# Designing a minibinder against a MerR family protein from Ruegeria

The target is a MerR family DNA-binding protein from Ruegeria, or possibly one domain of it: MIAIGEASRQSEVGIETICYYEREGIVPLPALALNNRRRYSASDVGRLRFLKKCRDLGFPLSDAKALLELSEGSAEDCRQVKELAEAHIASVRSKIDELRRLE

The starting design is a 70-residue minibinder: PPMTFRELVERLRRAVEAAAGSPDGGLVFIEAVLELIAFLVTNPDASPEDRAEFDEFVEWAGEVQRRRRQ

A model of the two together, with the target as the first chain:
């Protein structure tokens, strides 16, 4: 278990963004130590790192949350993973084609 | 030399298999999917064959997760 500063460094997610994700329910609230400070497990850091990757790829935050929830869900969720991936890839390729036409 | 899409898929397949029995298996699966998406989005040379292999990977990895969850 690590403190929020180290969780921020390991995930490359800023501390204010971590707090935002927790307030909005995008990630679960972390465990509290006896001194009421937030403590982060390896799984907590993994979720934050996953969200960072989604943001870097341009996923809307709602889709990133859905993918994270699917990672913790049932086997039927692999179909939703494919659907979200296909929609995102198509969206990015369409945007690239649009920008190329403005050249 | 840069890794080909096929080489990336093979590496990620091994990672999914290694994590299948662990509590982190679902996250490893989804992270692998993201790495493949990143490749497909950022590489102008991505082909229809690469896309077909992506679809096959997701179906295969989903089956691995189903079996390992119970």
């Amino acid at each position: 278990m690590i403190a929020i500063g180290e969780a921020s460094r390991q995930s490359e997610v800023g501390i204010e963004t971590i707090c935002y994700y927790e307030r909005e329910g995008i990630v679960p609230l972390p465990a509290l130590a006896l001194n009421n400070r937030r403590r982060y497990s390896a799984s907590d850091v993994g979720r934050l790192r996953f969200l960072k990757k989604c943001r870097d790829l341009g996923f809307p935050l709602s889709d990133a949350k859905a993918l994270l929830e699917l990672s913790e869900g049932s086997a039927e969720d692999c179909r939703q993973v494919k659907e979200l991936a296909e929609a995102h890839i198509a969206s990015v390729r369409s945007k690239i084609d649009e920008l190329r036409r403005l050249e | 030399p840069p890794m080909t899409f096929r080489e990336l898929v093979e590496r990620l397949r091994r990672a999914v298999e290694a994590a299948a029995g662990s509590p982190d298996g679902g996250l490893v699966f989804i992270e692998a999917v993201l790495e493949l998406i990143a490749f497909l989005v950022t590489n102008p040379d991505a082909s229809p064959e690469d896309r077909a292999e992506f679809d096959e990977f997701v179906e295969w990895a989903g089956e691995v997760q189903r079996r390992r969850r119970q």

The site is mostly helical. The binder's second helix lies along a hydrophobic stretch of the target that includes F50, L57, F59, V81, A85 and I89. Its third helix faces the target's K82 and E86 and the loop around G73 and A75.

Every structure and every effect on binding described here comes from computational prediction, not measurement. Each variant is compared with the baseline, the best design up to that point. Substitutions always refer to the binder.

1. What does L27A+V41S+F54D do to the starting design? It is predicted to be deleterious. In the baseline, L27 and V41 of helix 2 rest on the target's G46 and I89/V92 respectively, and F54 of helix 3 covers its A85. The variant has no reliable docked position, plausibly because three hydrophobic contacts become small or polar at once.

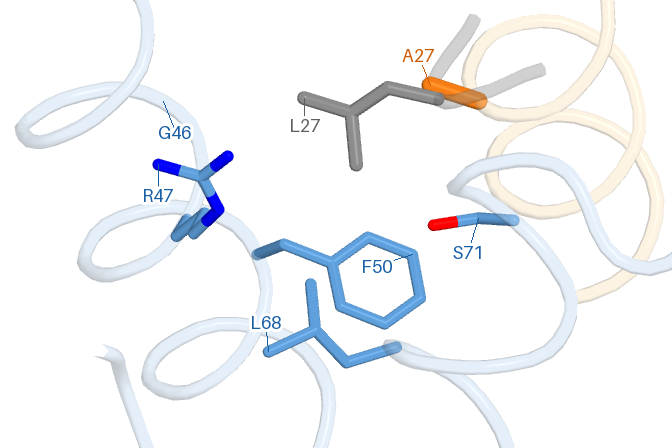
L27A near the target's G46, R47 and F50, with the old side chain in gray, the new one in orange and target residues in blue. Each close-up shows one of several predicted models, with close polar atoms joined by dashes; some don't hold up in repeat predictions, and the text doesn't count them.

2. How does L40N+E59W fare? It scores below the baseline. L40, on helix 2, lies against the target's I89 while its backbone hydrogen-bonds to R93, and E59, on helix 3, forms a salt bridge with the target's K82. Asparagine offers less nonpolar surface and tryptophan has no charge. Either loss could explain why the binder is no longer placed with confidence.

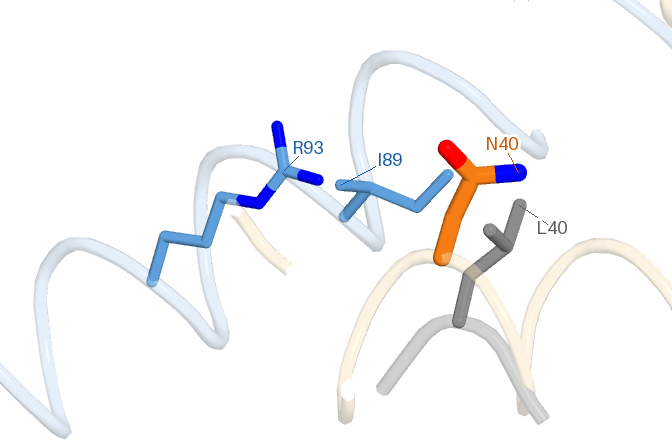
L40N beside the target's I89 and R93.

3. What about I30L+G62S? This pair is predicted to boost binding, and it becomes the baseline. On helix 2, L30 keeps isoleucine's contacts with the target's F50 and S71 but reaches L67 in place of V81. On helix 3, S62 sits against the target's C78, which glycine only grazed. Both changes may fill space better, and their contributions cannot be separated.

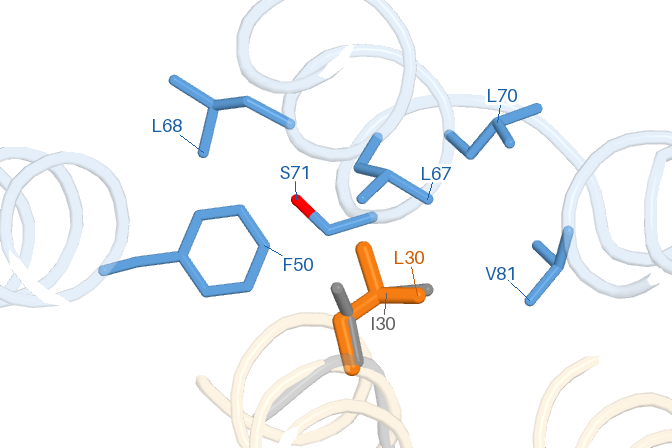
I30L among the target's F50, L67, S71 and V81.

4. Is there a gain from V41F+D55N? No, the pair is predicted to be strongly deleterious. V41 fits against the target's I89 and V92, where a phenyl ring may be too bulky. D55, on helix 3, touches the target's K82 but also lies near the like-charged E86. Asparagine would remove that repulsion, yet the variant has no dependable pose in which to see a benefit.

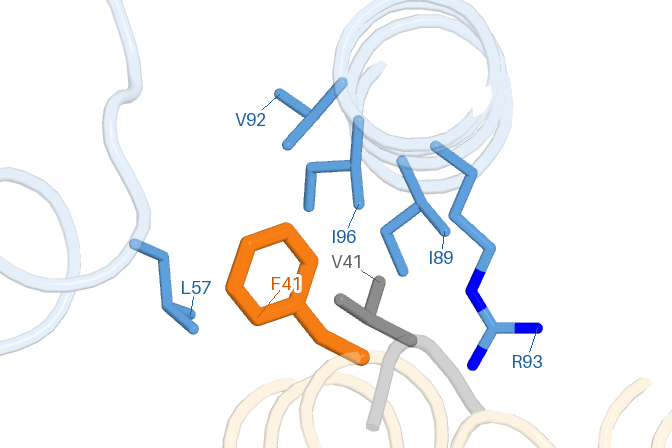
V41F with the target's I89, V92 and I96.

5. Where does L30F+R69Q land? It scores below the baseline. F30 retains leucine's neighbours and adds the target's L70, D77, C78 and V81. At the end of helix 3, Q69 keeps arginine's hydrogen bond to the target's G73 backbone and adds one to A75. These richer contacts do not explain the decline, and show that touching more of the target need not help.

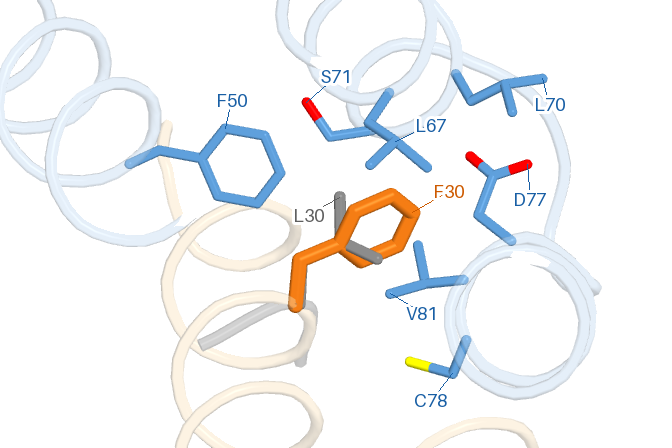
L30F surrounded by the target's F50, L67, L70, C78 and V81.

6. What happens with I37Q+V58A? Predicted binding drops sharply. In the baseline, I37 of helix 2 lies on the target's A85, and V58 of helix 3 nestles among its C78, V81 and K82. A polar amide at one spot and a lone methyl at the other probably weaken the middle of the interface, and no convincing complex emerges.

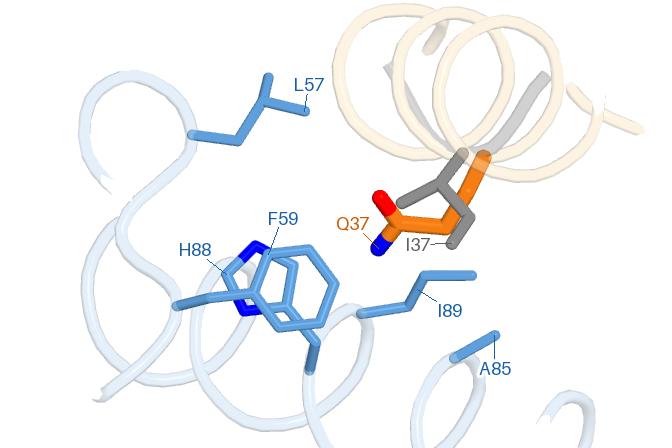
I37Q near the target's F59, A85 and I89, with the variant superimposed on the baseline's pose.

7. How does F39Y+D55L+V58I compare? It is predicted to be beneficial, and all three substitutions are carried forward. L55 lies against the target's K82 and E86, whose side chains have nonpolar stems, without aspartate's repulsion from E86. I58 holds on to V81 and K82, while the binder's E59 takes up contact with C78. Position 39, on helix 2, has no consistent target contact either way, so the helix 3 changes seem the likelier cause.

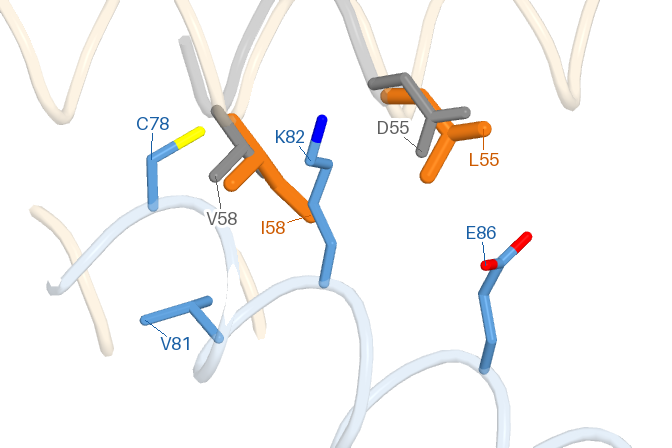
V58I and D55L facing the target's C78, V81, K82 and E86.

8. What is the effect of E31D+R51A? The variant is predicted to diminish binding. On helix 2, the shorter D31 preserves glutamate's salt bridge with the target's K53. On helix 3, R51 only brushes the target's E86 in this baseline, and alanine loses even that. The binder's L40 also regains its backbone hydrogen bond to R93. The contacts give little explanation, though losing a positive charge near E86 may matter.

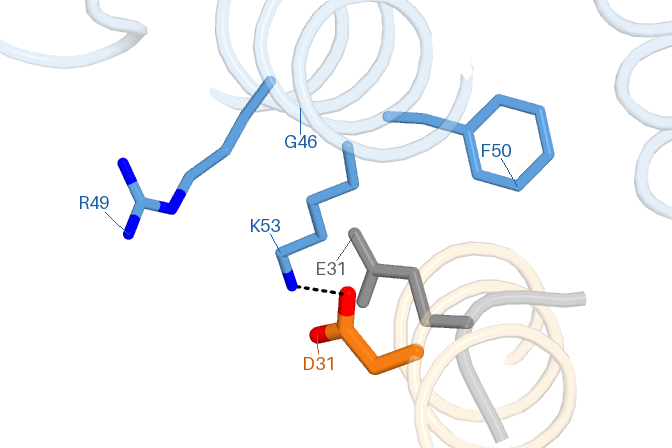
E31D beside the target's R49, F50 and K53.

9. How do things change with F29V+I58L? The variant scores far below the baseline. F29, on helix 2, only skims the target's V81, whereas I58 sits against V81 and K82. With no trustworthy pose to inspect, the cause is open. Leucine's different branching may fit poorly, or the ring at 29 may help support the binder's own fold.

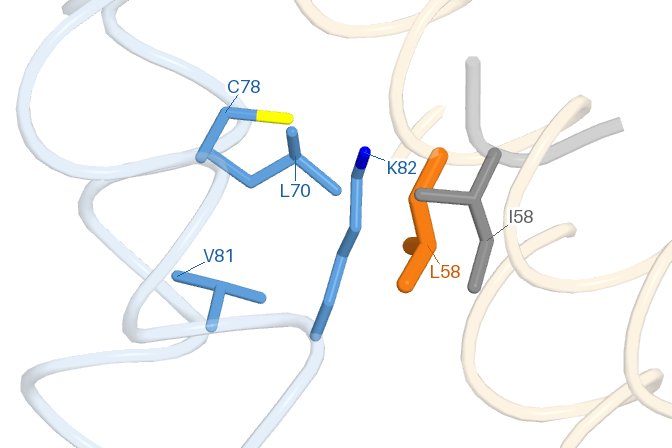
I58L near the target's C78, V81 and K82.

10. What comes of restoring two original residues with L30I+S62G? The reversal is predicted to be strongly deleterious. I30 keeps leucine's target contacts and adds L70, but G62 no longer reaches the target's C78. Elsewhere, the binder's L27 trades its contact with G46 for a backbone hydrogen bond to S71, and E59 stops resting on K82, suggesting a shifted fit. This supports the L30/S62 pair without singling out either member.

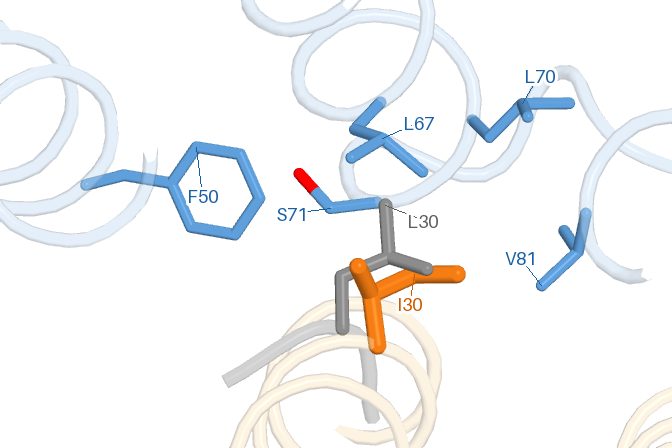
L30I among the target's F50, L67, L70, S71 and V81.

11. Does L55Y+I58T make a difference? It is predicted to diminish binding greatly. These helix 3 neighbours together cover the target's V81, K82 and E86. Tyrosine brings a much larger side chain, while threonine keeps isoleucine's branch point but is smaller and polar. Either could spoil the packing, and the docking becomes uncertain.

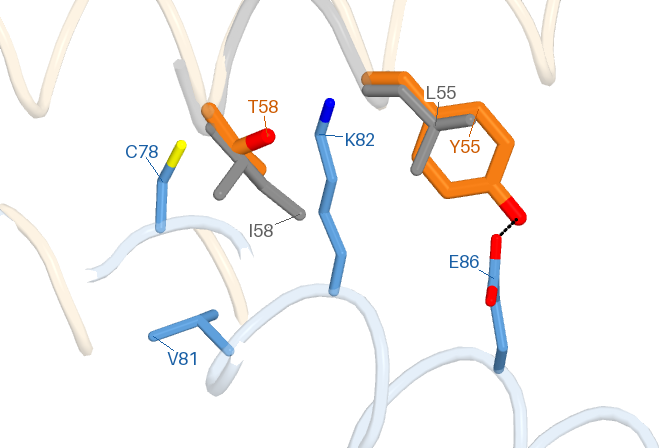
L55Y and I58T opposite the target's V81, K82 and E86.

12. And F29V+L30I? This combination scores far below the baseline. F29 sits at the edge of the target's V81, and L30 among F50, L67, S71 and V81. The variant cannot be docked reliably, as in variant 9, which also carries F29V. Since earlier designs with I30 do dock, suspicion falls on valine at 29, although it is not tested alone.

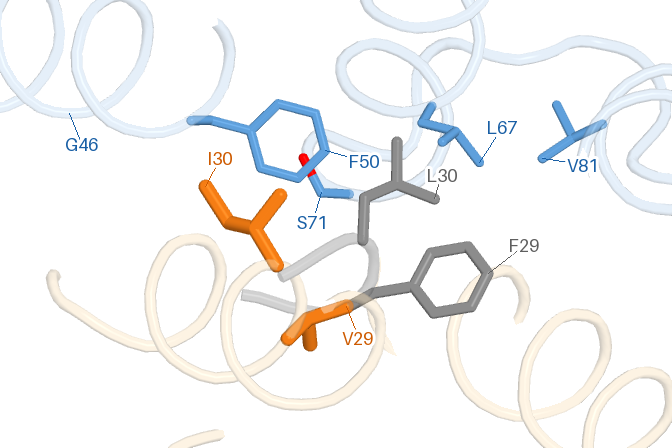
L30I and F29V near the target's F50, L67 and V81.

13. What follows from L27Y+E59K? A large loss of binding is predicted. L27 rests on the target's G46 and F50, whereas tyrosine lies on R47 and L68 and hydrogen-bonds to R47 and E72. K59 gives up glutamate's contact with C78 and salt bridge with K82, as expected when like charges meet. The binder's L30, L34 and I58 also lose contact with L67, K53 and V81 respectively, so the new hydrogen bonds apparently do not make up for poorer packing.

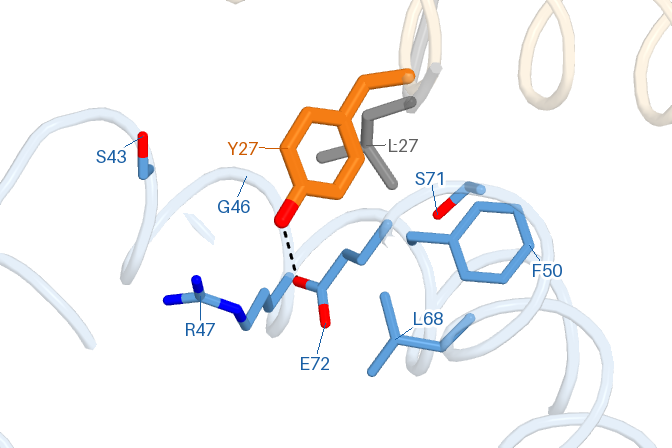
L27Y with the target's G46, R47, F50, L68 and E72.

14. How does L27N+L30H turn out? It is predicted to be highly deleterious. Both leucines normally press on the target's F50 from the early part of helix 2. Polar side chains would be costly to bury there without hydrogen-bond partners, which may be why the model finds no clear binding position.

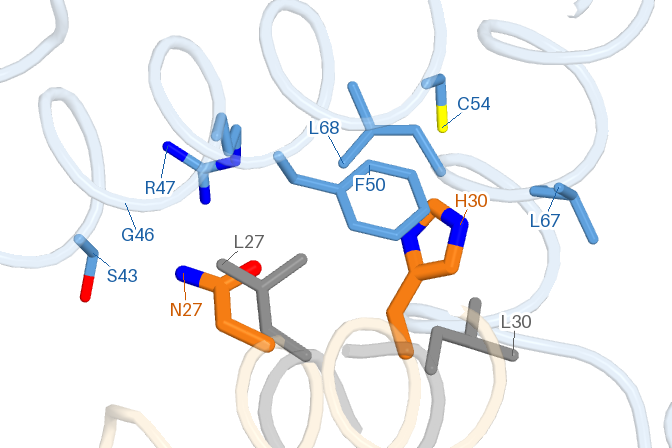
L30H and L27N near the target's G46, F50 and L67, with the variant overlaid on the baseline's pose.

15. What does A38D+F54L bring? It scores above the baseline and replaces it. On helix 2, D38 makes fuller contact with the target's L57 than alanine does. L54 only grazes I89, where phenylalanine covered both A85 and I89. The binder's I37 and L40 lose contact with F59 and I89 respectively, while S62 gains a hydrogen bond to the target's A75 backbone. The binder may be settling differently, but the mixed changes offer no simple explanation.

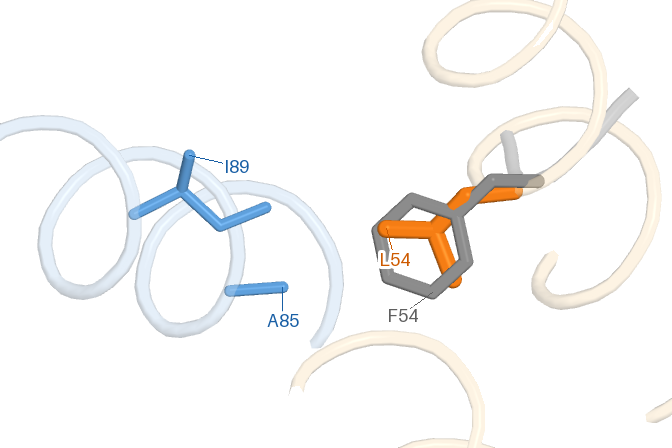
F54L beside the target's A85 and I89.

16. What about F29W+A61G? The pair is predicted to be beneficial, and both substitutions join the baseline. W29 lightly touches the target's A75 as well as V81, which phenylalanine already skimmed. Position 61, on helix 3, has no lasting target contact before or after. So little changes at the interface that the gain may arise within the binder, perhaps with glycine making room for the larger ring.

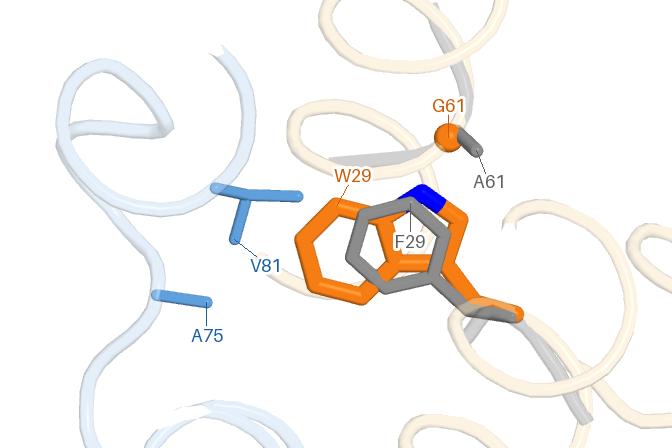
F29W and A61G with the target's A75 and V81.

17. How does E31Q+R51L perform? It scores below the baseline, in which E31 now forms a salt bridge with the target's R49, and R51 one with E86. Q31 stays against F50 but has no charge, and L51 merely brushes I89. The binder's D38 picks up a salt bridge with the target's K53, which seems not to compensate for the lost pairings.

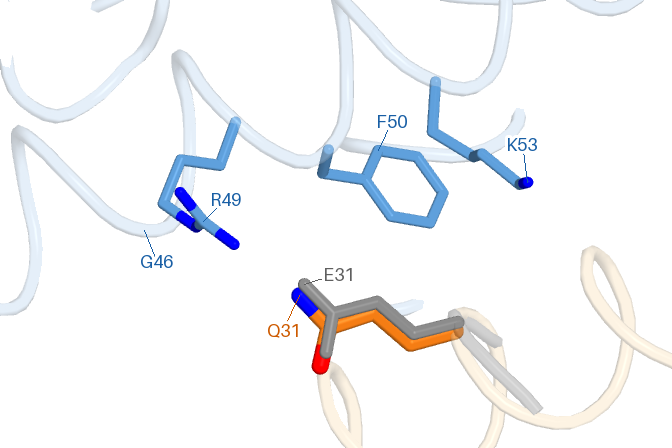
E31Q near the target's R49, F50 and K53.

18. What is the result of L27N+L40W+L55D? Predicted binding falls steeply. N27 leaves the target's G46 and F50 and only just reaches S71, while the binder's L30 loses contact with L67. W40 sits more fully on I89 than leucine does. D55 keeps K82 but drops E86, and restores a negative charge in that area. The changes at 27 and 55 are plausible culprits, though neither is isolated.

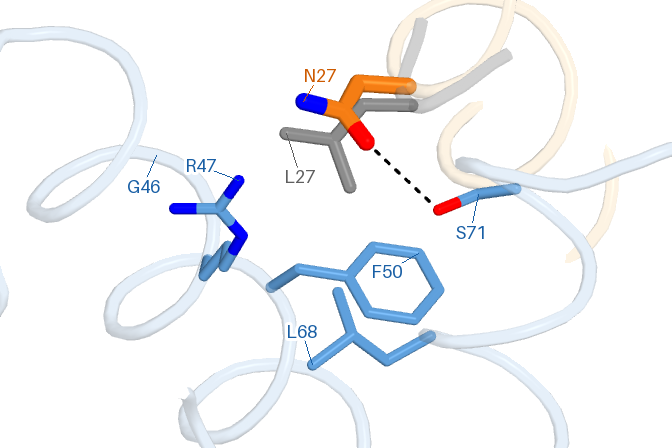
L27N beside the target's G46, F50 and S71.

The best design overall is variant 16, which carries F29W+I30L+A38D+F39Y+F54L+D55L+V58I+A61G+G62S. It scores far above the starting design, and its interface is predicted with confidence.

Its sequence is: PPMTFRELVERLRRAVEAAAGSPDGGLVWLEAVLELIDYLVTNPDASPEDRAELLEFIEWGSEVQRRRRQ

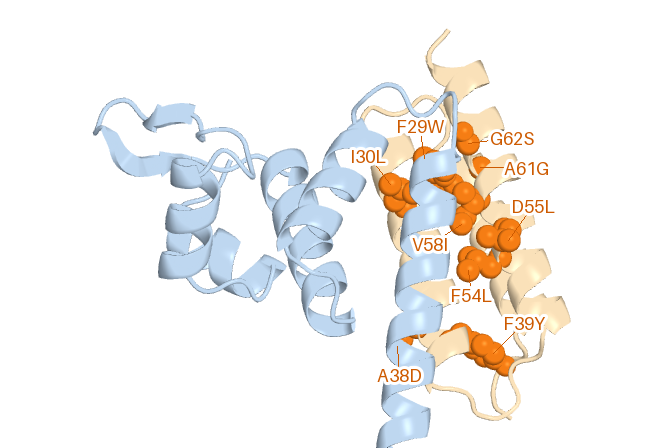
The final complex, with the target in pale blue, the binder in pale orange and side chains that differ from the start as orange spheres.

So what does this target want from a binder? Because the substitutions come in groups, the evidence for any one position is indirect. The predictions favor medium-sized aliphatic side chains along helix 2. The binder's L27, L30 and L34 gather around the target's F50, with L34 extending to C54, L57 and F59, while I37 and V41 cover A85, I89 and V92. On helix 3, they favor leucine at 55 and isoleucine at 58 against the target's V81, K82 and E86, with serine at 62 touching C78 and hydrogen-bonding to the A75 backbone.

Around that core, the preferred designs keep complementary charges: the binder's E31 near the target's R49 and K53, R51 near E86, and E59 near K82. They also keep R69, which hydrogen-bonds to the target's G73 backbone, and a large aromatic residue at 29. Aspartate at 38 and leucine at 54 are favored as a pair.

The predictions argue against combinations that put polar or undersized residues at 27, 30, 37, 41 or 58, or aromatic rings at 27, 30, 41 or 55. They also disfavor those with valine at 29, a positive charge at 59 or a return to aspartate at 55. Added contacts alone are a poor guide, since several variants gain them and still score lower.